# A nanobody at the surface of a phage tail terminator

The starting design is a 117-residue nanobody that lays its three CDR loops across a helix and a neighbouring stretch of the target, a tail terminator protein from an unclassified Caudoviricetes virus. Every structure and binding outcome here comes from computational prediction, not measurement.

Target sequence: MSTPTAAGPFNELLAGLYATLDTGLDSAGVYDDVPERITKPYVTMGEMFSIPDNWHGGFGWDILFTTHVWTKARGFKSAVDIANEIIALLDHKRLAIDLPDSWSIVSIRFVQLQTLRDPDPEIRHVPVQFRIVIHQEV

Starting design: DVQLVESGGGVVQPGGSLRLSCVASGYTFSAPIMGWYRQAPGKEREKVAHILREGDTNYADSAKGRFTISRDESKNTVYLQMNSLRPEDTAAYYCRAYYSSLMKFYWGQGTLVTVSS

Numbering runs sequentially along each chain, with no antibody scheme. Target residues are always labelled as such; all others are the binder's.

CDR3 covers the helix from target E12 to T23, while CDR1 and CDR2 reach across to target K93 through D98. Framework residue K47 forms a salt bridge with target D26. Each candidate is made from the incumbent, the best design so far, and compared with it.

## The loops over the target helix

Q: P32 in CDR1 rests on target A96 and I97, and Y98 in CDR3 on target A15, G16 and A19. Assuming P32->V + Y98->I were built, would it beat the starting design at binding?

A: Probably not; it is predicted to fall short, with no reliable pose. Branched isoleucine may cover the helix's small residues less well than a flat ring, though either mutation could be responsible.

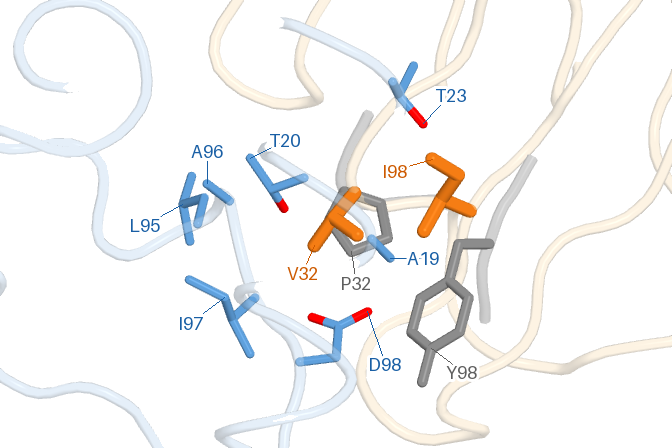
P32->V + Y98->I laid onto the earlier pose near target A19, A96 and I97, with old side chains gray, new ones orange and target residues blue. The close-ups each come from a single predicted structure, whose polar contacts are dashed; the text follows the consensus of the predictions, so the two can differ.

Q: I33 in CDR1 touches target T20 and T23, and F105 in CDR3 lies on target Y18, A19 and D22. If I33->V + F105->W were made, would binding suffer?

A: Yes, binding is predicted to suffer, and the placement becomes uncertain. Valine may reach the helix less well, or tryptophan may crowd it.

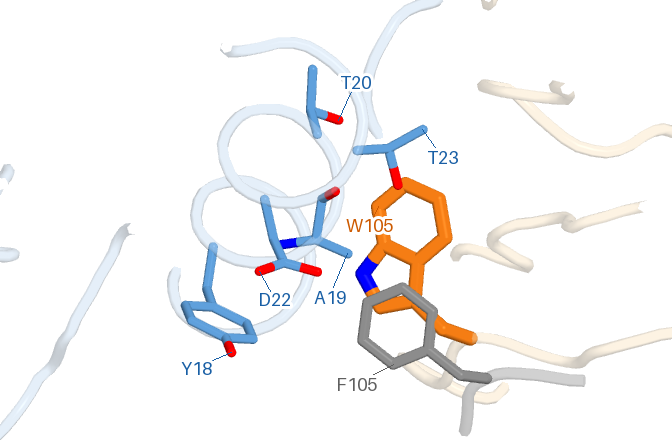
F105->W laid onto the earlier pose beside target Y18, A19 and D22.

Q: N58 in CDR2 grazes target D26, and Y98 covers target A15, G16 and A19. Does N58->Y + Y98->Q sacrifice binding strength?

A: Yes, predicted strength is sacrificed, and no convincing complex emerges. Flexible, polar glutamine is plausibly a poor substitute for a ring on this largely nonpolar patch.

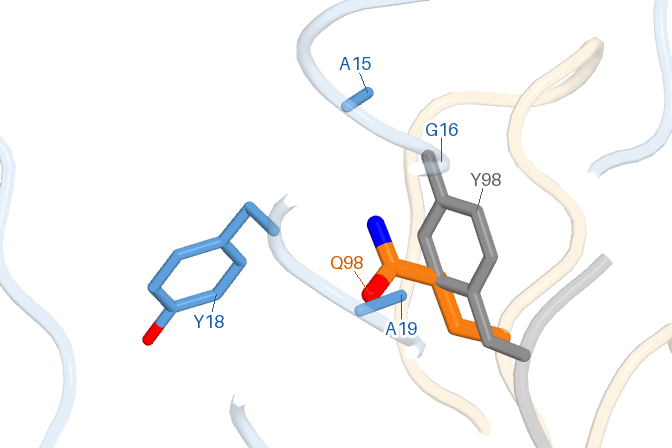
Y98->Q near target A15, G16 and A19.

Q: G35 in CDR1 brushes target T23, D56 in CDR2 forms a salt bridge with target K93, and Y98 lies on the helix. What does G35->A + D56->R + Y98->M do to affinity?

A: It lowers predicted affinity and leaves the pose in doubt. Arginine would face the lysine with a like charge, though losing the ring or filling the space at 35 may also matter.

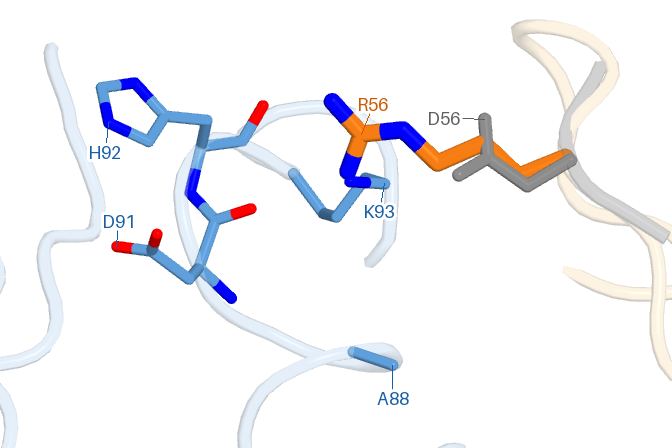
D56->R laid onto the earlier pose near target K93.

Q: P32 touches target A96 and I97, while S100 in CDR3 hydrogen-bonds to the backbone of target D98. Would P32->L + S100->D likely compromise the binder's hold?

A: Yes, the predicted hold weakens, with no dependable pose. Aspartate beside target D98 would bring negative charges together, a possible cause.

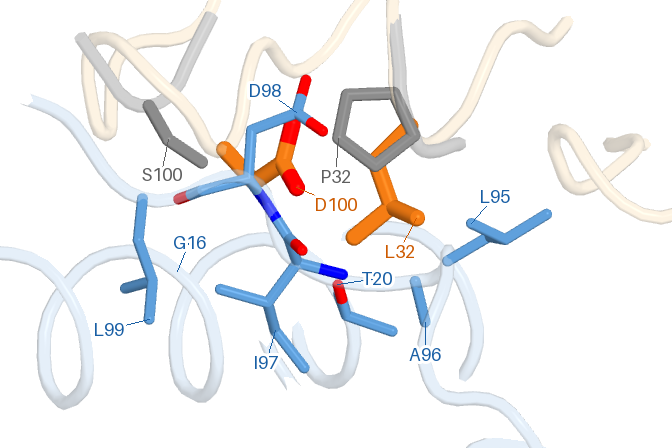
P32->L + S100->D laid onto the earlier pose near target A96, I97 and D98.

Q: I33 meets target T20 and T23, and S100 sits against target D98. Would an I33->P + S100->L candidate outdo the incumbent?

A: Probably not; it is expected to bind less well, and its position is unresolved. Proline may distort CDR1, and leucine lacks serine's hydrogen-bonding hydroxyl.

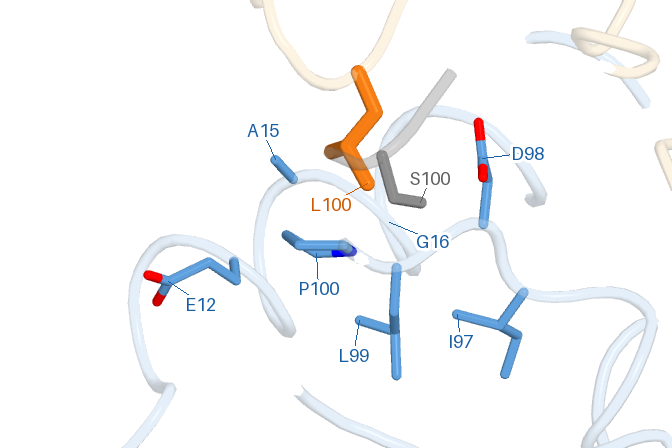
S100->L near target D98, L99 and P100.

Q: D56 pairs with target K93, and Y98 spans target A15, G16 and A19. If D56->V + Y98->G were made, would binding suffer?

A: Yes, in the prediction it would, and no clear pose appears. Removing a charge pair and an entire ring probably leaves too little to hold the binder in place.

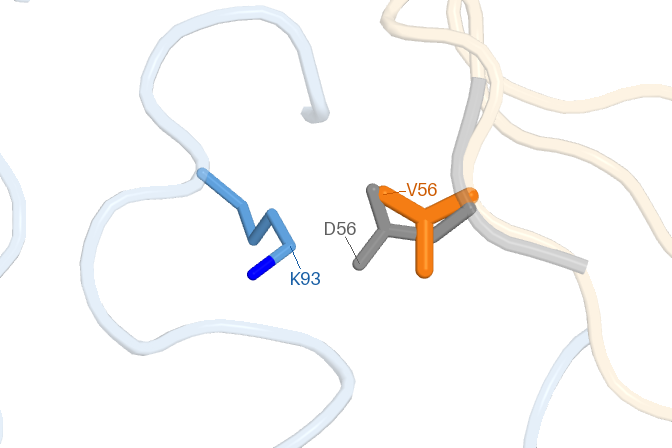
D56->V laid onto the earlier pose beside target K93.

## The edge around target L95

Q: P32 rests on target A96 and I97. E54 in CDR2 touches target K93 and L95 and hydrogen-bonds to the backbone of target R94 and L95. Does P32->Y + E54->D sacrifice binding strength?

A: No, predicted strength improves greatly, and this candidate becomes the incumbent. Y32 hydrogen-bonds to the backbone of target L95 and lies along target A96, I97 and D98, while D54 only skims target L95.

Elsewhere, I33 trades target T20 for A19, H50 meets target T23, and S100 gains a hydrogen bond to target D98. K47 loses its salt bridge and its bond to target G24. The gain may reflect this wider resettling, and neither mutation can be credited alone.

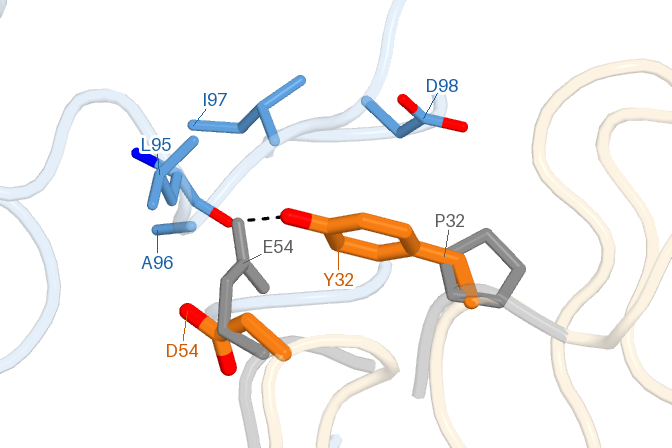
P32->Y + E54->D beside target L95 through D98, with the old binder laid onto the new pose.

Q: Y32 bonds to the backbone of target L95, and I33 touches target A19 and T23. What does Y32->F + I33->D do to affinity?

A: Predicted affinity falls sharply, with no trustworthy pose. Phenylalanine lacks the hydroxyl, but the likelier problem may be pressing a charged aspartate against the helix's methyl groups.

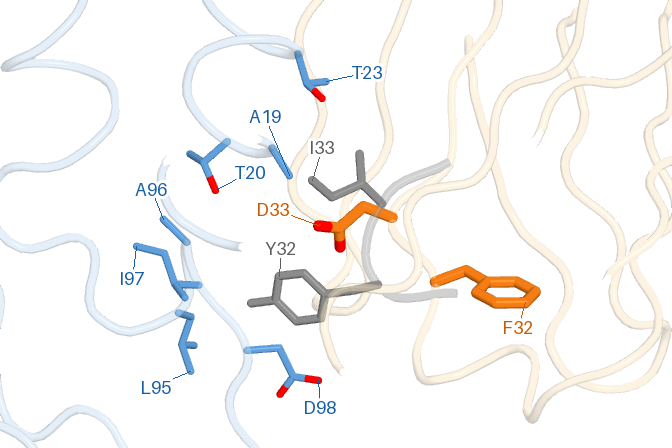
Y32->F + I33->D laid onto the earlier pose near target A19, T23 and L95.

Q: Y32 lines target L95 through D98, D54 skims target L95, and Y99 in CDR3 has no stable target contact. Would Y32->G + D54->E + Y99->S likely loosen the hold?

A: Unlikely; the predicted hold tightens, making this the incumbent. G32 scarcely reaches target D98, the restored E54 leans on target L95, and S99 stays clear. Y98 adds contacts with target G16 and D98.

So the ring at 32 is dispensable in this combination. Smaller side chains at 32 and 99 may give Y98 room to settle.

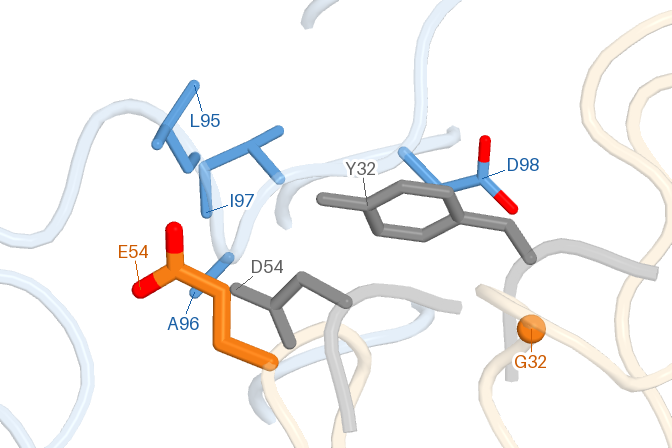
Y32->G + D54->E beside target L95 through D98.

Q: E54 leans on target L95, and N58 now hydrogen-bonds to target D26. Assuming E54->M + N58->F were built, would it beat the incumbent at binding?

A: Most likely, yes; it is predicted to bind better and takes over as incumbent. Yet M54 only grazes target L95, F58 has no lasting target contact, and I33 loses target A19. The contacts do not explain the gain.

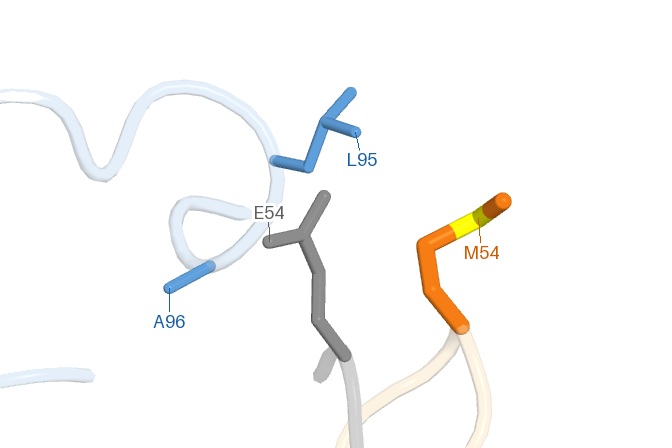
E54->M near target L95 and A96.

## The surface from target A15 to P100

Q: I33 touches target T23 and bonds through its backbone to target D98. Y98 hydrogen-bonds to the backbone of target A15 and covers target G16, A19 and D98. If I33->L + Y98->L were made, would binding suffer?

A: Yes, predicted binding suffers badly, and the binder shifts. L33 keeps its backbone bond but leaves target T23 for D98, while L98 touches only target Y18. L52 and R53 gain contacts around target D98 and P100, but S100 loses target D98 and L99, and M103 loses target E12. Hydrophobicity alone seems insufficient; shape probably sets the binder's position.

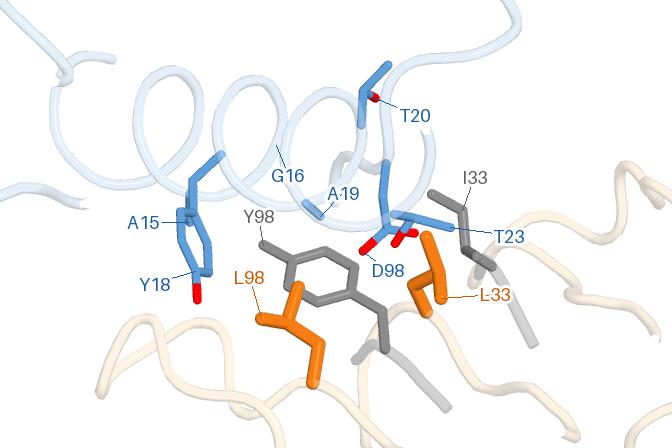
I33->L + Y98->L among target A15, Y18, T23 and D98.

Q: S100 nestles against target D98, L99 and P100, bonding to the backbone of target L99, and F105 rests on target A19. Does S100->K + F105->L sacrifice binding strength?

A: Yes, much of the predicted strength goes, along with any reliable pose. Despite the acidic residues nearby, lysine may be too long for serine's niche, and leucine offers the helix no flat face.

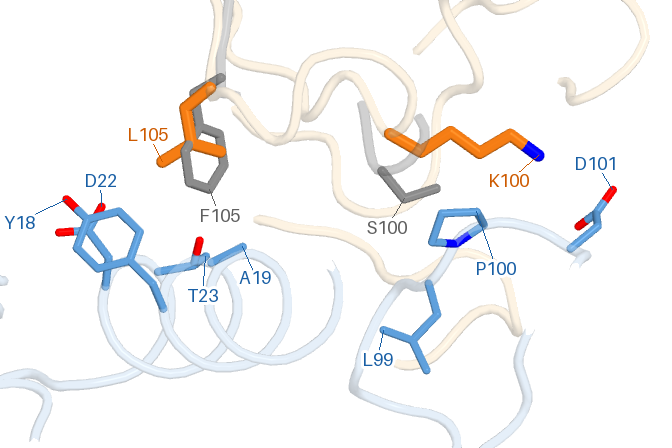
S100->K + F105->L laid onto the earlier pose near target A19, L99 and P100.

Q: I33 bridges target T23 and D98, and L52 in CDR2 touches target A96. What does I33->V + L52->I do to affinity?

A: It lowers predicted affinity steeply. V33 still meets target T23 and I52 still meets target A96, but the backbone bond to target D98 disappears. Small shape changes may disturb a close fit, though the contacts explain little of so large a drop.

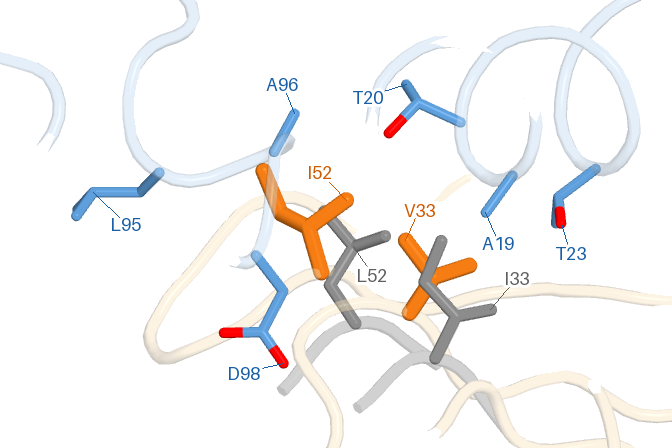
I33->V + L52->I near target T23, A96 and D98.

Q: I33 sits on target T23. In CDR3, S101 has no regular target contact, and M103 lies along target N11, E12 and A15. Would I33->V + S101->D + M103->R likely compromise the hold?

A: Yes, the predicted hold is far weaker. V33 and R103 keep their predecessors' contacts, including the backbone bond from 33, and D101 brushes target P100. The contacts give no clear cause, although every candidate with V33 has fared worse.

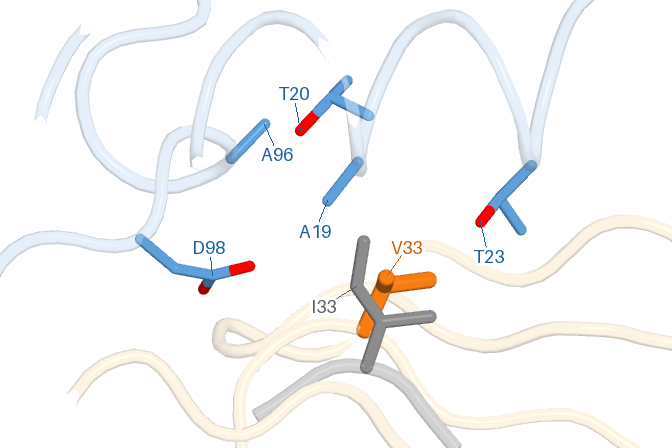
I33->V near target T23 and D98.

Q: R96 in CDR3 forms a salt bridge with target D22, and Y98 bonds to the backbone of target A15. Would an R96->K + Y98->P candidate bind better than the incumbent?

A: Probably not; it is predicted to fall far short, with an uncertain pose. Lysine keeps the charge but has less reach, while proline removes the ring and may bend CDR3.

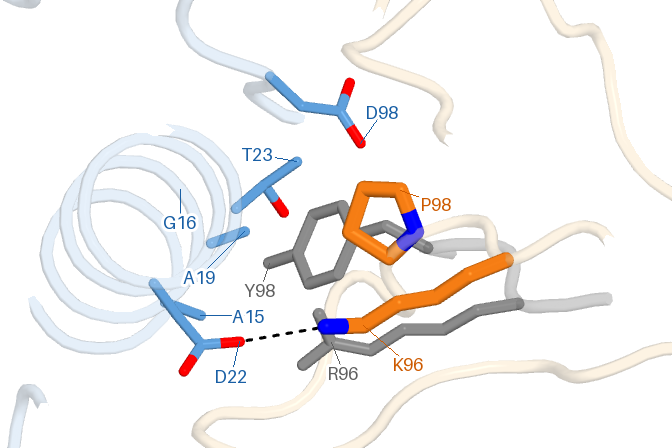
R96->K + Y98->P near target A15, A19 and D22.

Q: R96 pairs with target D22, and Y98 covers target G16, A19 and D98. If R96->T + Y98->L were made, would binding suffer?

A: Yes, severely in the prediction, and no firm pose remains. The other L98 candidate keeps a shifted pose, so losing the salt bridge may add to the damage, though the two also differ at 33.

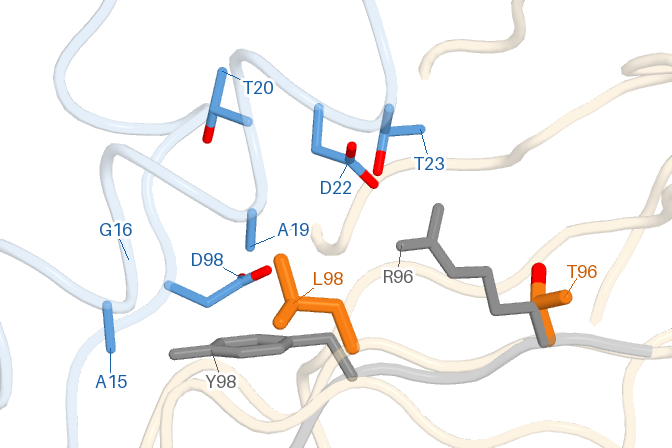
R96->T + Y98->L laid onto the earlier pose near target A15, A19 and D22.

Q: I33 touches target T23, and F105 touches target A19. Does I33->D + F105->M sacrifice binding strength?

A: Yes, predicted strength drops heavily, and the binder cannot be placed with confidence. As with the other D33 candidate, burying a charge near the acidic target D98 is a plausible cause; losing the ring at 105 may contribute.

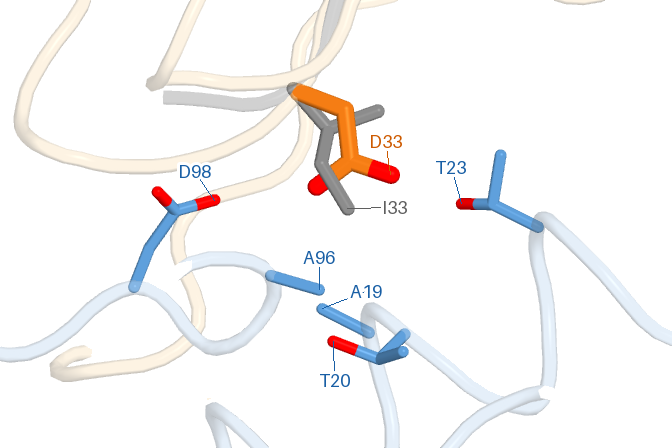
I33->D laid onto the earlier pose near target T23 and D98.

## The interface as a whole

The best design overall comes from the E54->M + N58->F candidate. Relative to the start it carries P32->G + E54->M + N58->F + Y99->S, and it is predicted to bind far better, with a confidently modelled interface.

Final design: DVQLVESGGGVVQPGGSLRLSCVASGYTFSAGIMGWYRQAPGKEREKVAHILRMGDTFYADSAKGRFTISRDESKNTVYLQMNSLRPEDTAAYYCRAYSSSLMKFYWGQGTLVTVSS

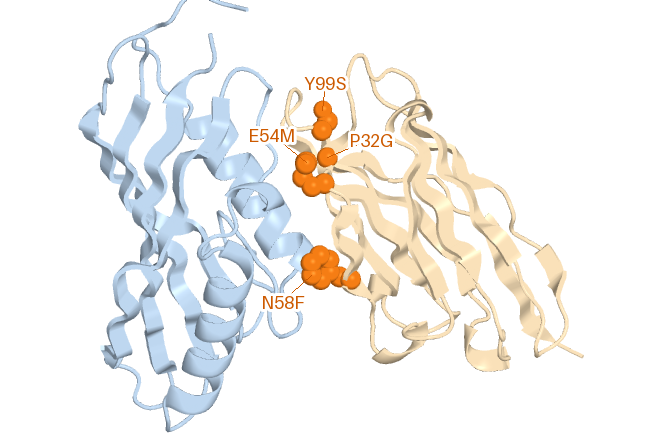
The whole final complex, with the target pale blue, the binder pale orange and side chains that differ from the start as orange spheres.

The predictions favor a binder that spans the target helix and the loop at target D98 through D101. On the helix, they favor Y98 lying over target G16 and A19 and bonding to the backbone of target A15, with F105 and M103 as nonpolar cover and R96 pairing with target D22. I33 links the two surfaces, touching target T23 with its side chain and target D98 with its backbone. Against the loop, they favor small, polar S100. In support, K47 and H50 meet target T23, L52 touches target A96, and R53 pairs with target D101.

Positions 32, 54, 58 and 99 have little final contact and accept change; the favored combination is small residues at 32 and 99 and nonpolar ones at 54 and 58. The predictions discourage replacing Y98, I33, R96 or F105, even with similar residues, and putting bulk or charge at 100. Because mutations always come in groups here, these preferences are inferred from recurring patterns, not isolated effects.